Designing a nanobody against ribosomal protein bS16

The target was bS16, a small ribosomal subunit protein from Candidatus Tremblaya phenacola, and the binder was a 126-residue nanobody. All structures were computed, and each change in binding reflects a model's judgment of the interface rather than a measurement.

Target: MLTIRFTRRGARNIPFYNIVVADSRSKRDGKFIEKIGFYEPINKAIMVDTERLGFWVSSGALASCAVLKVIKRLRVKHGSQLGNNND

Starting design: DVQLVESGGGLVQAGGSLRVSCAASGRTISRYDMGWFRQAPGKEREFVAAILWLGDPTYYADSVKGRFTISRDSAKNTVYLQMNSLKPEDTAVYYCAADNPGRGGPIDEEKGYAYWGQGTQVTVSS

In silico complex, binder last:
Amino acid sequence: MLTIRFTRRGARNIPFYNIVVADSRSKRDGKFIEKIGFYEPINKAIMVDTERLGFWVSSGALASCAVLKVIKRLRVKHGSQLGNNND
Amino acid sequence: DVQLVESGGGLVQAGGSLRVSCAASGRTISRYDMGWFRQAPGKEREFVAAILWLGDPTYYADSVKGRFTISRDSAKNTVYLQMNSLKPEDTAVYYCAADNPGRGGPIDEEKGYAYWGQGTQVTVSS
């Protein structure tokens, strides 16, 4: 089963997370299939590649409750859609 | 796999500025977190700066904040480190690094990165 979840990316007491697609059986901070975003709790900043999110969700990946809660709380421009910050 | 080649190192007077570059080949760097590390003689390699793939957020070691700027030019597949107000303590071999797309790890530690360049020497004279 594929999940969309946080994995720790920060260090030295700086909470910073990648949002990744991973097998649900993988360790939280272990292997993952793809990075699709990041979350900085202190700055309350979240960015998600919505094209990749949409692809994985349509492919049956399930977002964790933690990811969904953060996305809902911090979304600014999207009612039912997730933001996209292409560079 | 991505190959990284640093360039732009050299000798500079204290207080001066220098820009080092990291050219990537094999893959575009648009999906990679990129970092700079440095190693002075007799010391362990230390984190300098990182730039993340999505939206280009940047992070710096305390010792270089306000003086160094990391940036990315995706069209040239290149990462830069602009070093201003250089000090003799900045003398080191500077290494470019890219993360492993399938593994996590701390952004400010070597284990957070899978691909490394050969390094470029920066020497700051007093």
């Amino acid at each position: 089963m594929l999940t969309i979840r946080f994995t720790r990316r920060g260090a030295r007491n700086i909470p910073f997370y990648n949002i990744v697609v991973a097998d649900s059986r993988s360790k939280r901070d272990g292997k993952f299939i793809e990075k699709i975003g990041f979350y900085e709790p202190i700055n309350k900043a979240i960015m998600v590649d919505t094209e990749r999110l949409g692809f994985w969700v349509s492919s049956g990946a399930l977002a964790s409750c933690a990811v969904l809660k953060v996305i809902k709380r911090l979304r600014v421009k999207h009612g039912s859609q997730l933001g996209n910050n292409n560079d | 796999d991505v190959q990284l080649v640093e360039s732009g190192g050299g000798l500079v007077q204290a207080g001066g500025s220098l820009r080092v570059s990291c050219a990537a080949s094999g893959r575009t760097i648009s999906r990679y977190d990129m970092g700079w590390f440095r190693q002075a003689p007799g010391k362990e390699r230390e984190f300098v700066a990182a730039i993340l793939w999505l939206g280009d957020p940047t992070y710096y070691a305390d010792s270089v904040k306000g003086r160094f700027t990391i940036s990315r030019d995706s069209a040239k597949n290149t990462v830069y480190l602009q070093m201003n107000s250089l000090k003799p303590e900045d003398t080191a071999v500077y290494y470019c690094a890219a993360d492993n797309p399938g593994r996590g790890g701390p952004i400010d530690e070597e284990k957070g990165y899978a691909y490394w360049g050969q390094g470029t020497q920066v020497t700051v004279s007093s």

Residues are numbered sequentially along each chain, not by an antibody scheme. At the start, the binder's Asp33 (CDR1) and Asp99 (CDR3) formed salt bridges with target Arg9 and Lys35, while its Arg31 paired with target Glu34 and Asp49. CDR2 lay across the target's strands, with Leu52 on Phe16, Trp53 on Lys35 and Ile36, and Leu54 on Phe38, Met47 and Val48. The CDR3 backbone hydrogen-bonded to target loops at Arg9 and Phe32. Each design was made from the best one so far, called the baseline.

1. When Pro106 to Tyr was introduced into CDR3, predicted binding held steady. The proline had only grazed target Arg9 and Gly10, whereas the tyrosine rested on Gly10 and Ala11. The added contact brought no clear benefit, and the starting design remained the baseline.

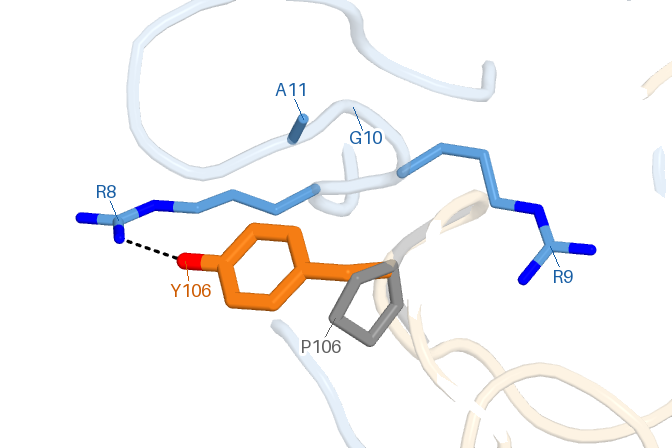
Pro106 to Tyr beside target Arg8 to Ala11, with the old side chain gray, the new one orange and target residues blue. In every panel, a dashed line is a polar contact in that particular model; the description keeps to bonds found in a majority of the models.

2. The predicted affinity conferred by Tyr32 to Gln, Pro101 to Trp and Arg103 to Asp trailed the baseline's. Tyr32 and Pro101 had made little contact, and Arg103 had leaned on target Lys31 despite their like charges. An aspartate might seem a better partner for lysine, but no reliable pose emerged to show what went wrong.

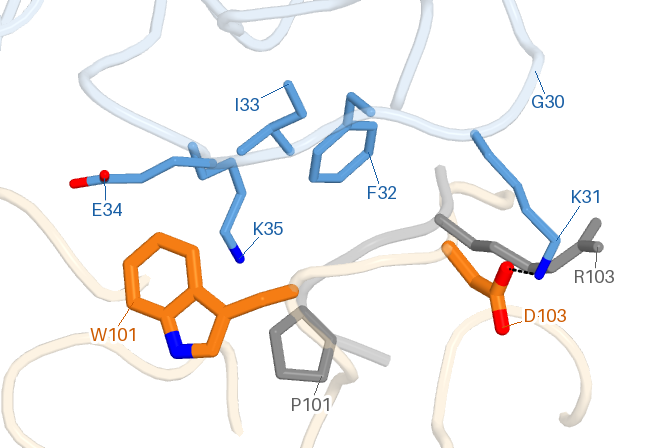
Pro101 to Trp and Arg103 to Asp near target Gly30 to Lys35.

3. With Gly102 to Asn, Pro106 to Lys and Ile107 to Phe, the complex was predicted to hold together more tightly than the baseline. Asn102 kept the backbone bond to target Phe32 and added hydrogen bonds to the backbone of Phe32 and Ile33. Lys106 lay on target Gly10 and Ala11, though near the like charge of Arg8, and Phe107 covered Arg9 through Ala11. Glycine and alanine leave a loop's backbone accessible, which may suit a flat ring. No single mutation could be credited, and all three entered the baseline.

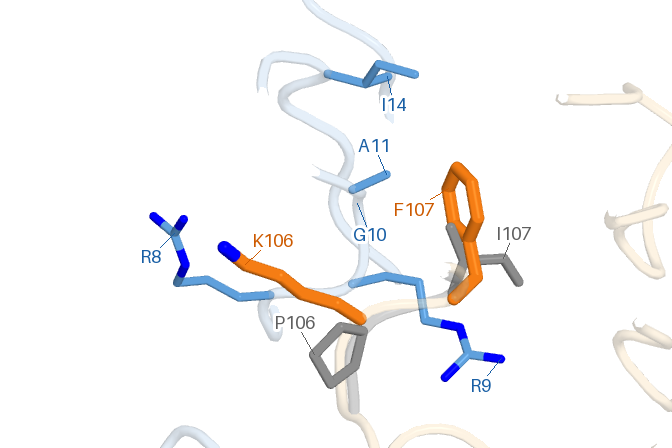
Ile107 to Phe and Pro106 to Lys beside target Arg8 to Ala11 and Ile14.

4. The binder with Asp33 to Tyr, Gly55 to Met and Gly104 to Val was expected to bind far less avidly than the baseline. The model could not place it reliably. Tyrosine removed a charge that had paired with target Arg9 and Lys35, a plausible cause, though replacing the lightly touching glycines could also have strained their loops.

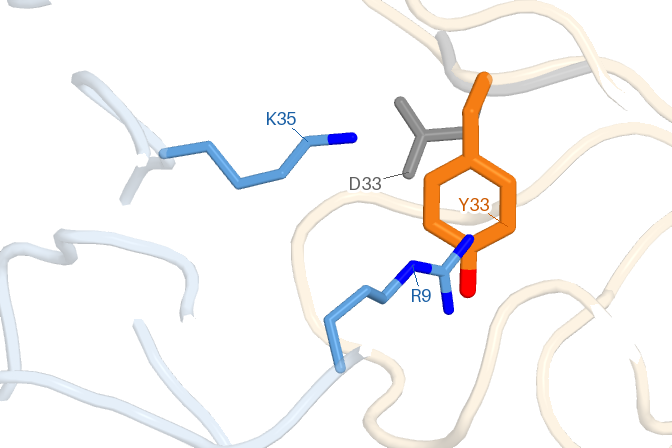
Asp33 to Tyr, laid onto the earlier design's pose, with target Arg9 and Lys35.

5. When Arg31 to His, Asp33 to Asn and Asp108 to Glu were introduced, predicted binding declined sharply. No dependable pose remained. Histidine was unlikely to preserve Arg31's salt bridges, and asparagine kept Asp33's shape without its charge. Lost charge pairing may explain the fall, although Asp108's hydrogen bond to the backbone of target Arg12 was also at stake.

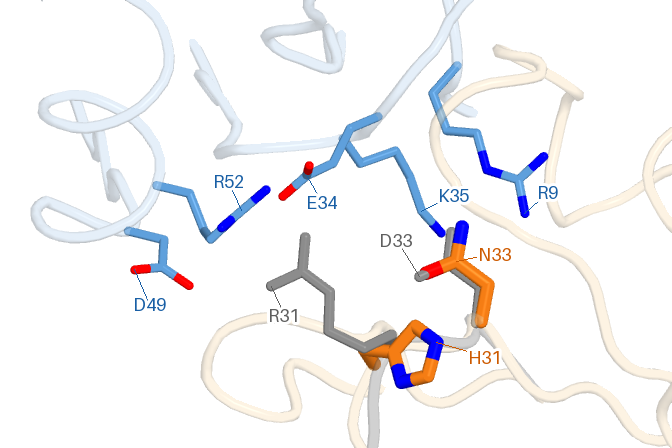
Arg31 to His and Asp33 to Asn, laid onto the earlier design's pose, with target Arg9, Glu34, Lys35, Asp49 and Arg52.

6. The computed affinity conferred by Trp53 to Tyr, Arg103 to Val and Asp108 to Tyr fell far short of the baseline's. The old residues had touched the target at Lys35 and Ile36, at Lys31, and at Ala11 and Arg12, respectively. With scattered changes and an uncertain pose, the loss could not be traced.

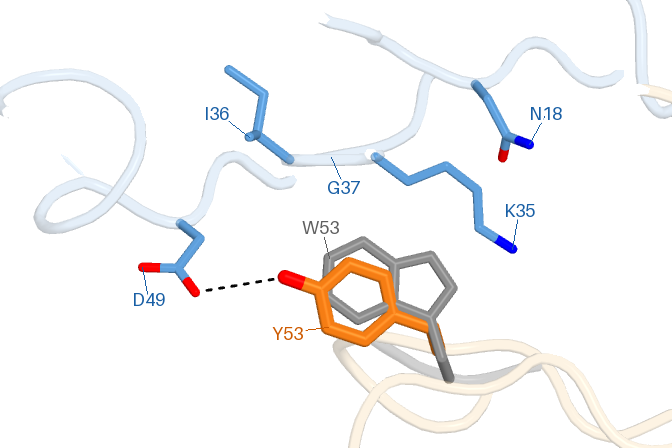
Trp53 to Tyr near target Asn18, Lys35 to Gly37 and Asp49.

7. The complex carrying Leu54 to Asn, Asp99 to Asn and Tyr113 to Val was predicted to be much weaker than the baseline. It had no convincing pose. Tyr113 had been marginal, but Leu54 had covered the nonpolar patch around target Phe38 and Met47, and Asp99 had paired with target Arg9 and Lys35. A polar, uncharged amide probably suited neither role.

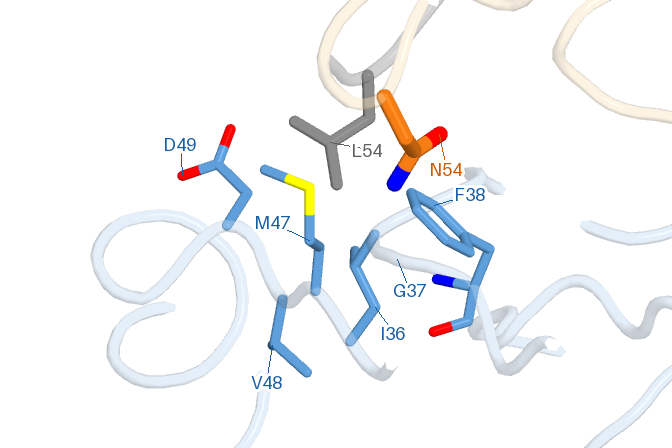
Leu54 to Asn, laid onto the earlier design's pose, with target Ile36 to Phe38 and Met47 to Asp49.

8. The binder with Trp53 to Met was expected to bind less avidly than the baseline. Tryptophan had spanned target Lys35 and Ile36, while methionine reached only Lys35. The neighboring Leu54 picked up Ile36, but in this setting that apparently did not make up for the missing ring.

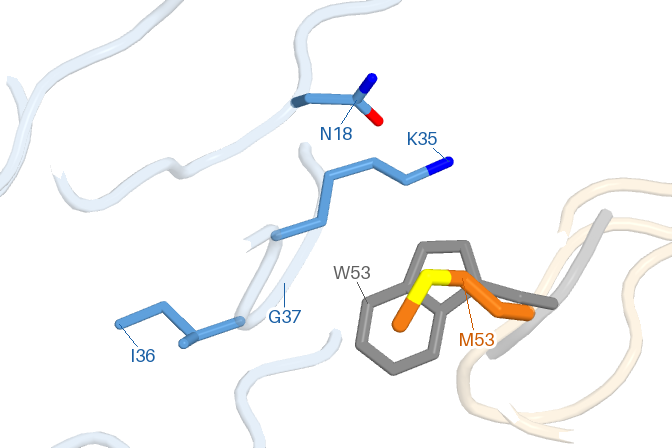
Trp53 to Met near target Asn18 and Lys35 to Gly37.

9. When Leu54 to Ile, Asn102 to Asp and Phe107 to Leu were introduced, modelled binding barely moved. Ile54 stayed on the target's nonpolar patch. Asp102 traded side-chain hydrogen bonds for a salt bridge with target Lys31, and Leu107 shifted its packing to target Phe16 while holding the Arg9 loop through its backbone. These looked like even exchanges, and the baseline stood.

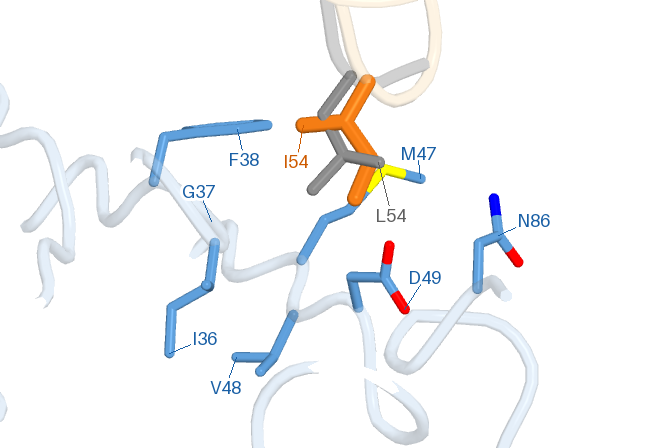
Leu54 to Ile with target Ile36 to Phe38, Met47 to Asp49 and Asn86.

10. The predicted affinity conferred by Leu54 to Glu, Gly104 to Val and Asp108 to Val lagged far behind the baseline's. No trustworthy pose was found. Glutamate would have put a charge on the target's nonpolar patch, near Asp49. However, the valines could also have crowded CDR3 or cost Asp108's hydrogen bond.

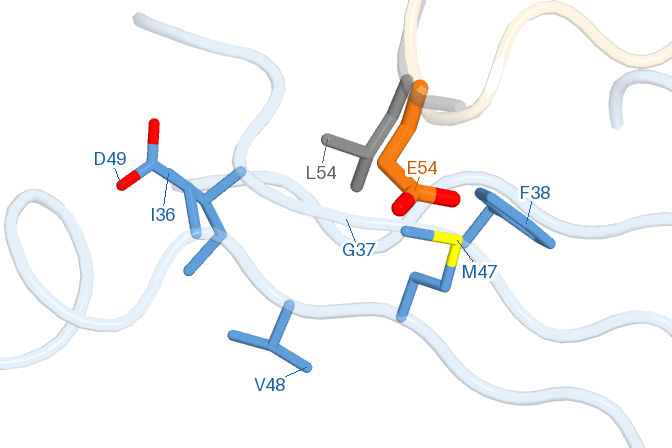
Leu54 to Glu, laid onto the earlier design's pose, with target Ile36 to Phe38 and Met47 to Asp49.

11. With Asp33 to Glu, Leu52 to Phe and Pro101 to Met, the modelled complex was less tight than the baseline. Glu33 kept its salt bridges and reached target Asn18, while Phe52 added contact with target Arg9 and Met101 settled on target Lys35. Yet the binder's Asp99 lost its bridge to Arg9, suggesting that the larger side chains disturbed an existing fit.

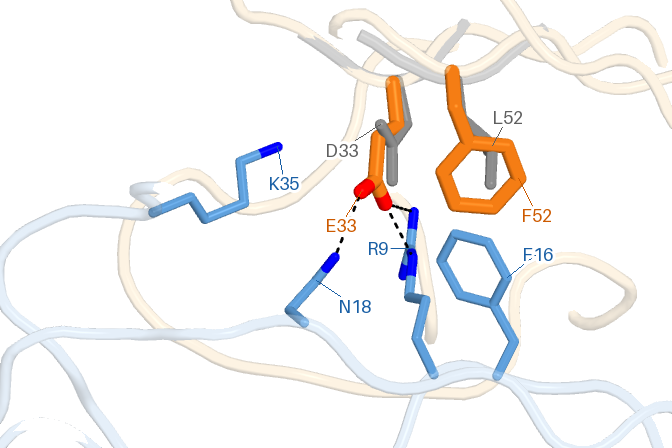
Asp33 to Glu and Leu52 to Phe with target Arg9, Phe16, Asn18 and Lys35.

12. The binder with Gly55 to Asn was predicted to bind less avidly than the baseline. Asparagine rested against target Met47, which glycine had only brushed. The contacts did not explain the decline, though the CDR2 turn may prefer glycine's flexibility.

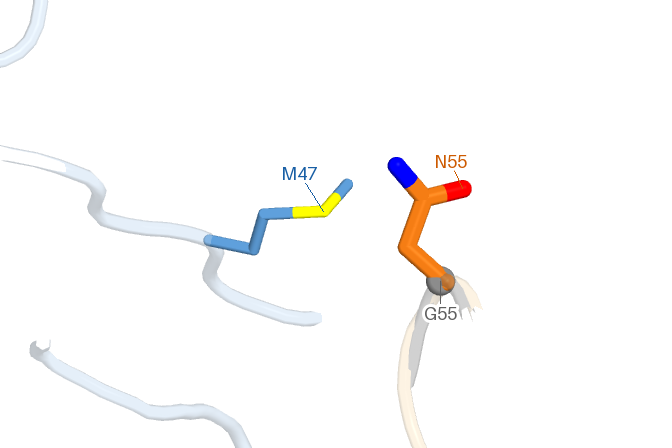
Gly55 to Asn beside target Met47.

13. When Tyr32 to Trp, Lys106 to Arg and Phe107 to Tyr were introduced, predicted binding declined. Trp32 found no lasting contact, while Arg106 and Tyr107 still covered the target's Gly10 and Ala11. Elsewhere, Asp99 lost its salt bridge to target Lys35, Asn102 its bond to target Ile33, and Tyr59 its contact with target Ile14. Those indirect losses may have been decisive.

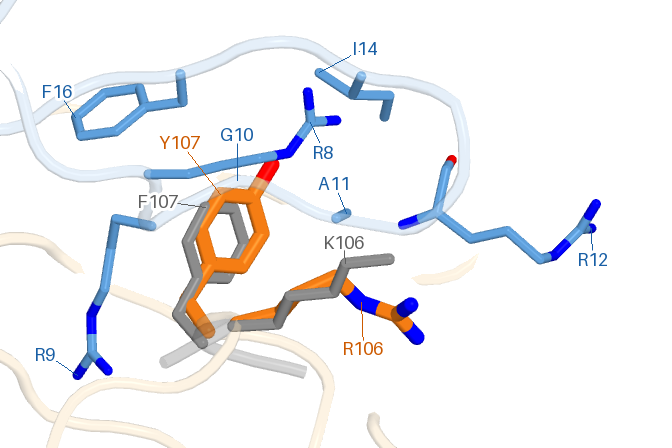
Phe107 to Tyr and Lys106 to Arg with target Arg8 to Arg12, Ile14 and Phe16.

14. The computed affinity conferred by Trp53 to Asn, Asp99 to Glu and Gly105 to Trp was far below the baseline's. The pose was unresolved. Glutamate preserved the charge facing target Arg9 and Lys35, so the other mutations were likelier causes. Asn53 offered little nonpolar surface to target Lys35, and Trp105 added bulk where glycine's backbone had bonded to Arg9.

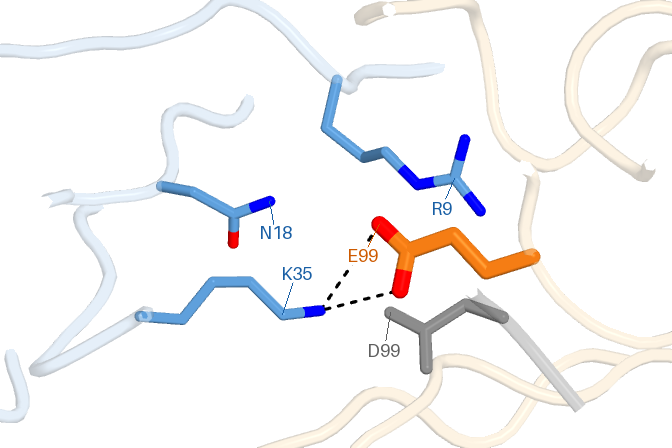
Asp99 to Glu near target Arg9, Asn18 and Lys35.

15. With Leu54 to Trp, Asp99 to Glu and Gly112 to Thr, the complex was predicted to be tighter than the baseline. Trp54 lay on target Phe38 and Met47, Glu99 kept the salt bridges, and Thr112 gave up glycine's backbone bond to target Arg9. Meanwhile, the backbones of Arg103 and Phe107 gained bonds to Arg9, and Gly104 bonded to target Gly30. Trp53 lost target Ile36, and Arg31 lost target Asp49. A better seated CDR3 may have outweighed these losses, and all three mutations were carried forward.

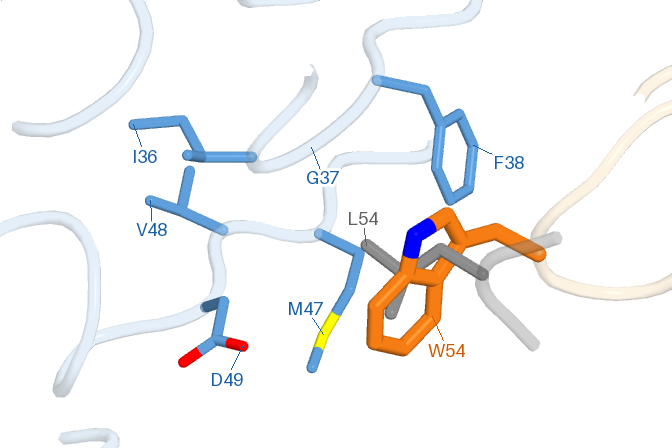
Leu54 to Trp with target Ile36 to Phe38 and Met47 to Asp49.

16. The binder with Arg103 to His was expected to bind about as avidly as the baseline. Histidine kept the backbone bond to target Arg9 and the contact with Lys31, and also touched Gly30. Arginine's charge therefore seemed dispensable, but the baseline was unchanged.

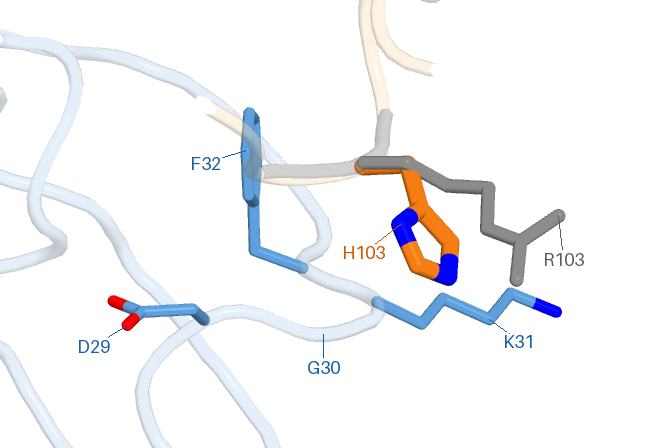
Arg103 to His near target Asp29 to Phe32.

17. When Trp53 to Met was introduced into this baseline, predicted binding improved. Both side chains rested on target Lys35 alone, so, unlike in design 8, there was no Ile36 contact to lose. Trp54 now spread from target Lys35 through Phe38 and onto Met47, suggesting that a slimmer neighbor let its ring settle. The mutation was kept.

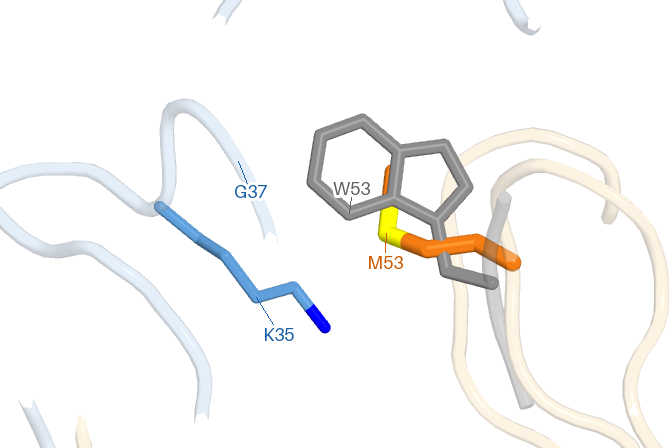
Trp53 to Met beside target Lys35 and Gly37.

Design 17 was the best overall, with predicted binding far above that of the start, although its modelled interface was only moderately confident. It differed from the start by Met53, Trp54, Glu99, Asn102, Lys106, Phe107 and Thr112.

Final design: DVQLVESGGGLVQAGGSLRVSCAASGRTISRYDMGWFRQAPGKEREFVAAILMWGDPTYYADSVKGRFTISRDSAKNTVYLQMNSLKPEDTAVYYCAAENPNRGGKFDEEKTYAYWGQGTQVTVSS

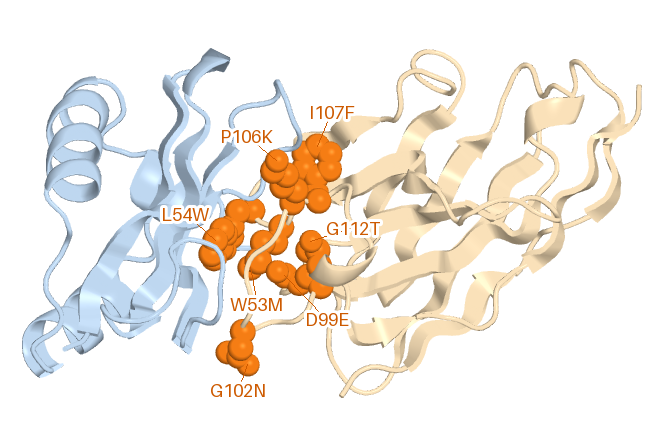
The final complex, with the target pale blue, the binder pale orange and side chains that differ from the start as orange spheres.

For this target, the predictions favor acidic residues at binder positions 33 and 99, facing target Arg9 and Lys35, with Asp33 and Glu99 in the best design. They favor a hydrophobic residue at 54 over target Phe38 and Met47, best of all tryptophan beside a flexible Met53. Binder Leu52 covers target Phe16, and Tyr59 hydrogen-bonds to target Glu40. CDR3 does best gripping the target's loops largely through backbone bonds, with Asn102 at target Phe32 and Ile33, and Lys106 and Phe107 over target Gly10 and Ala11.

The predictions argue against neutralizing either acid, making position 54 polar, or replacing the binder's Gly55, Gly104, Gly105 or Asp108, although only Gly55 among these was tested alone. Extra contact was no guarantee of a predicted gain, and a mutation's value could reverse when the residues around it changed.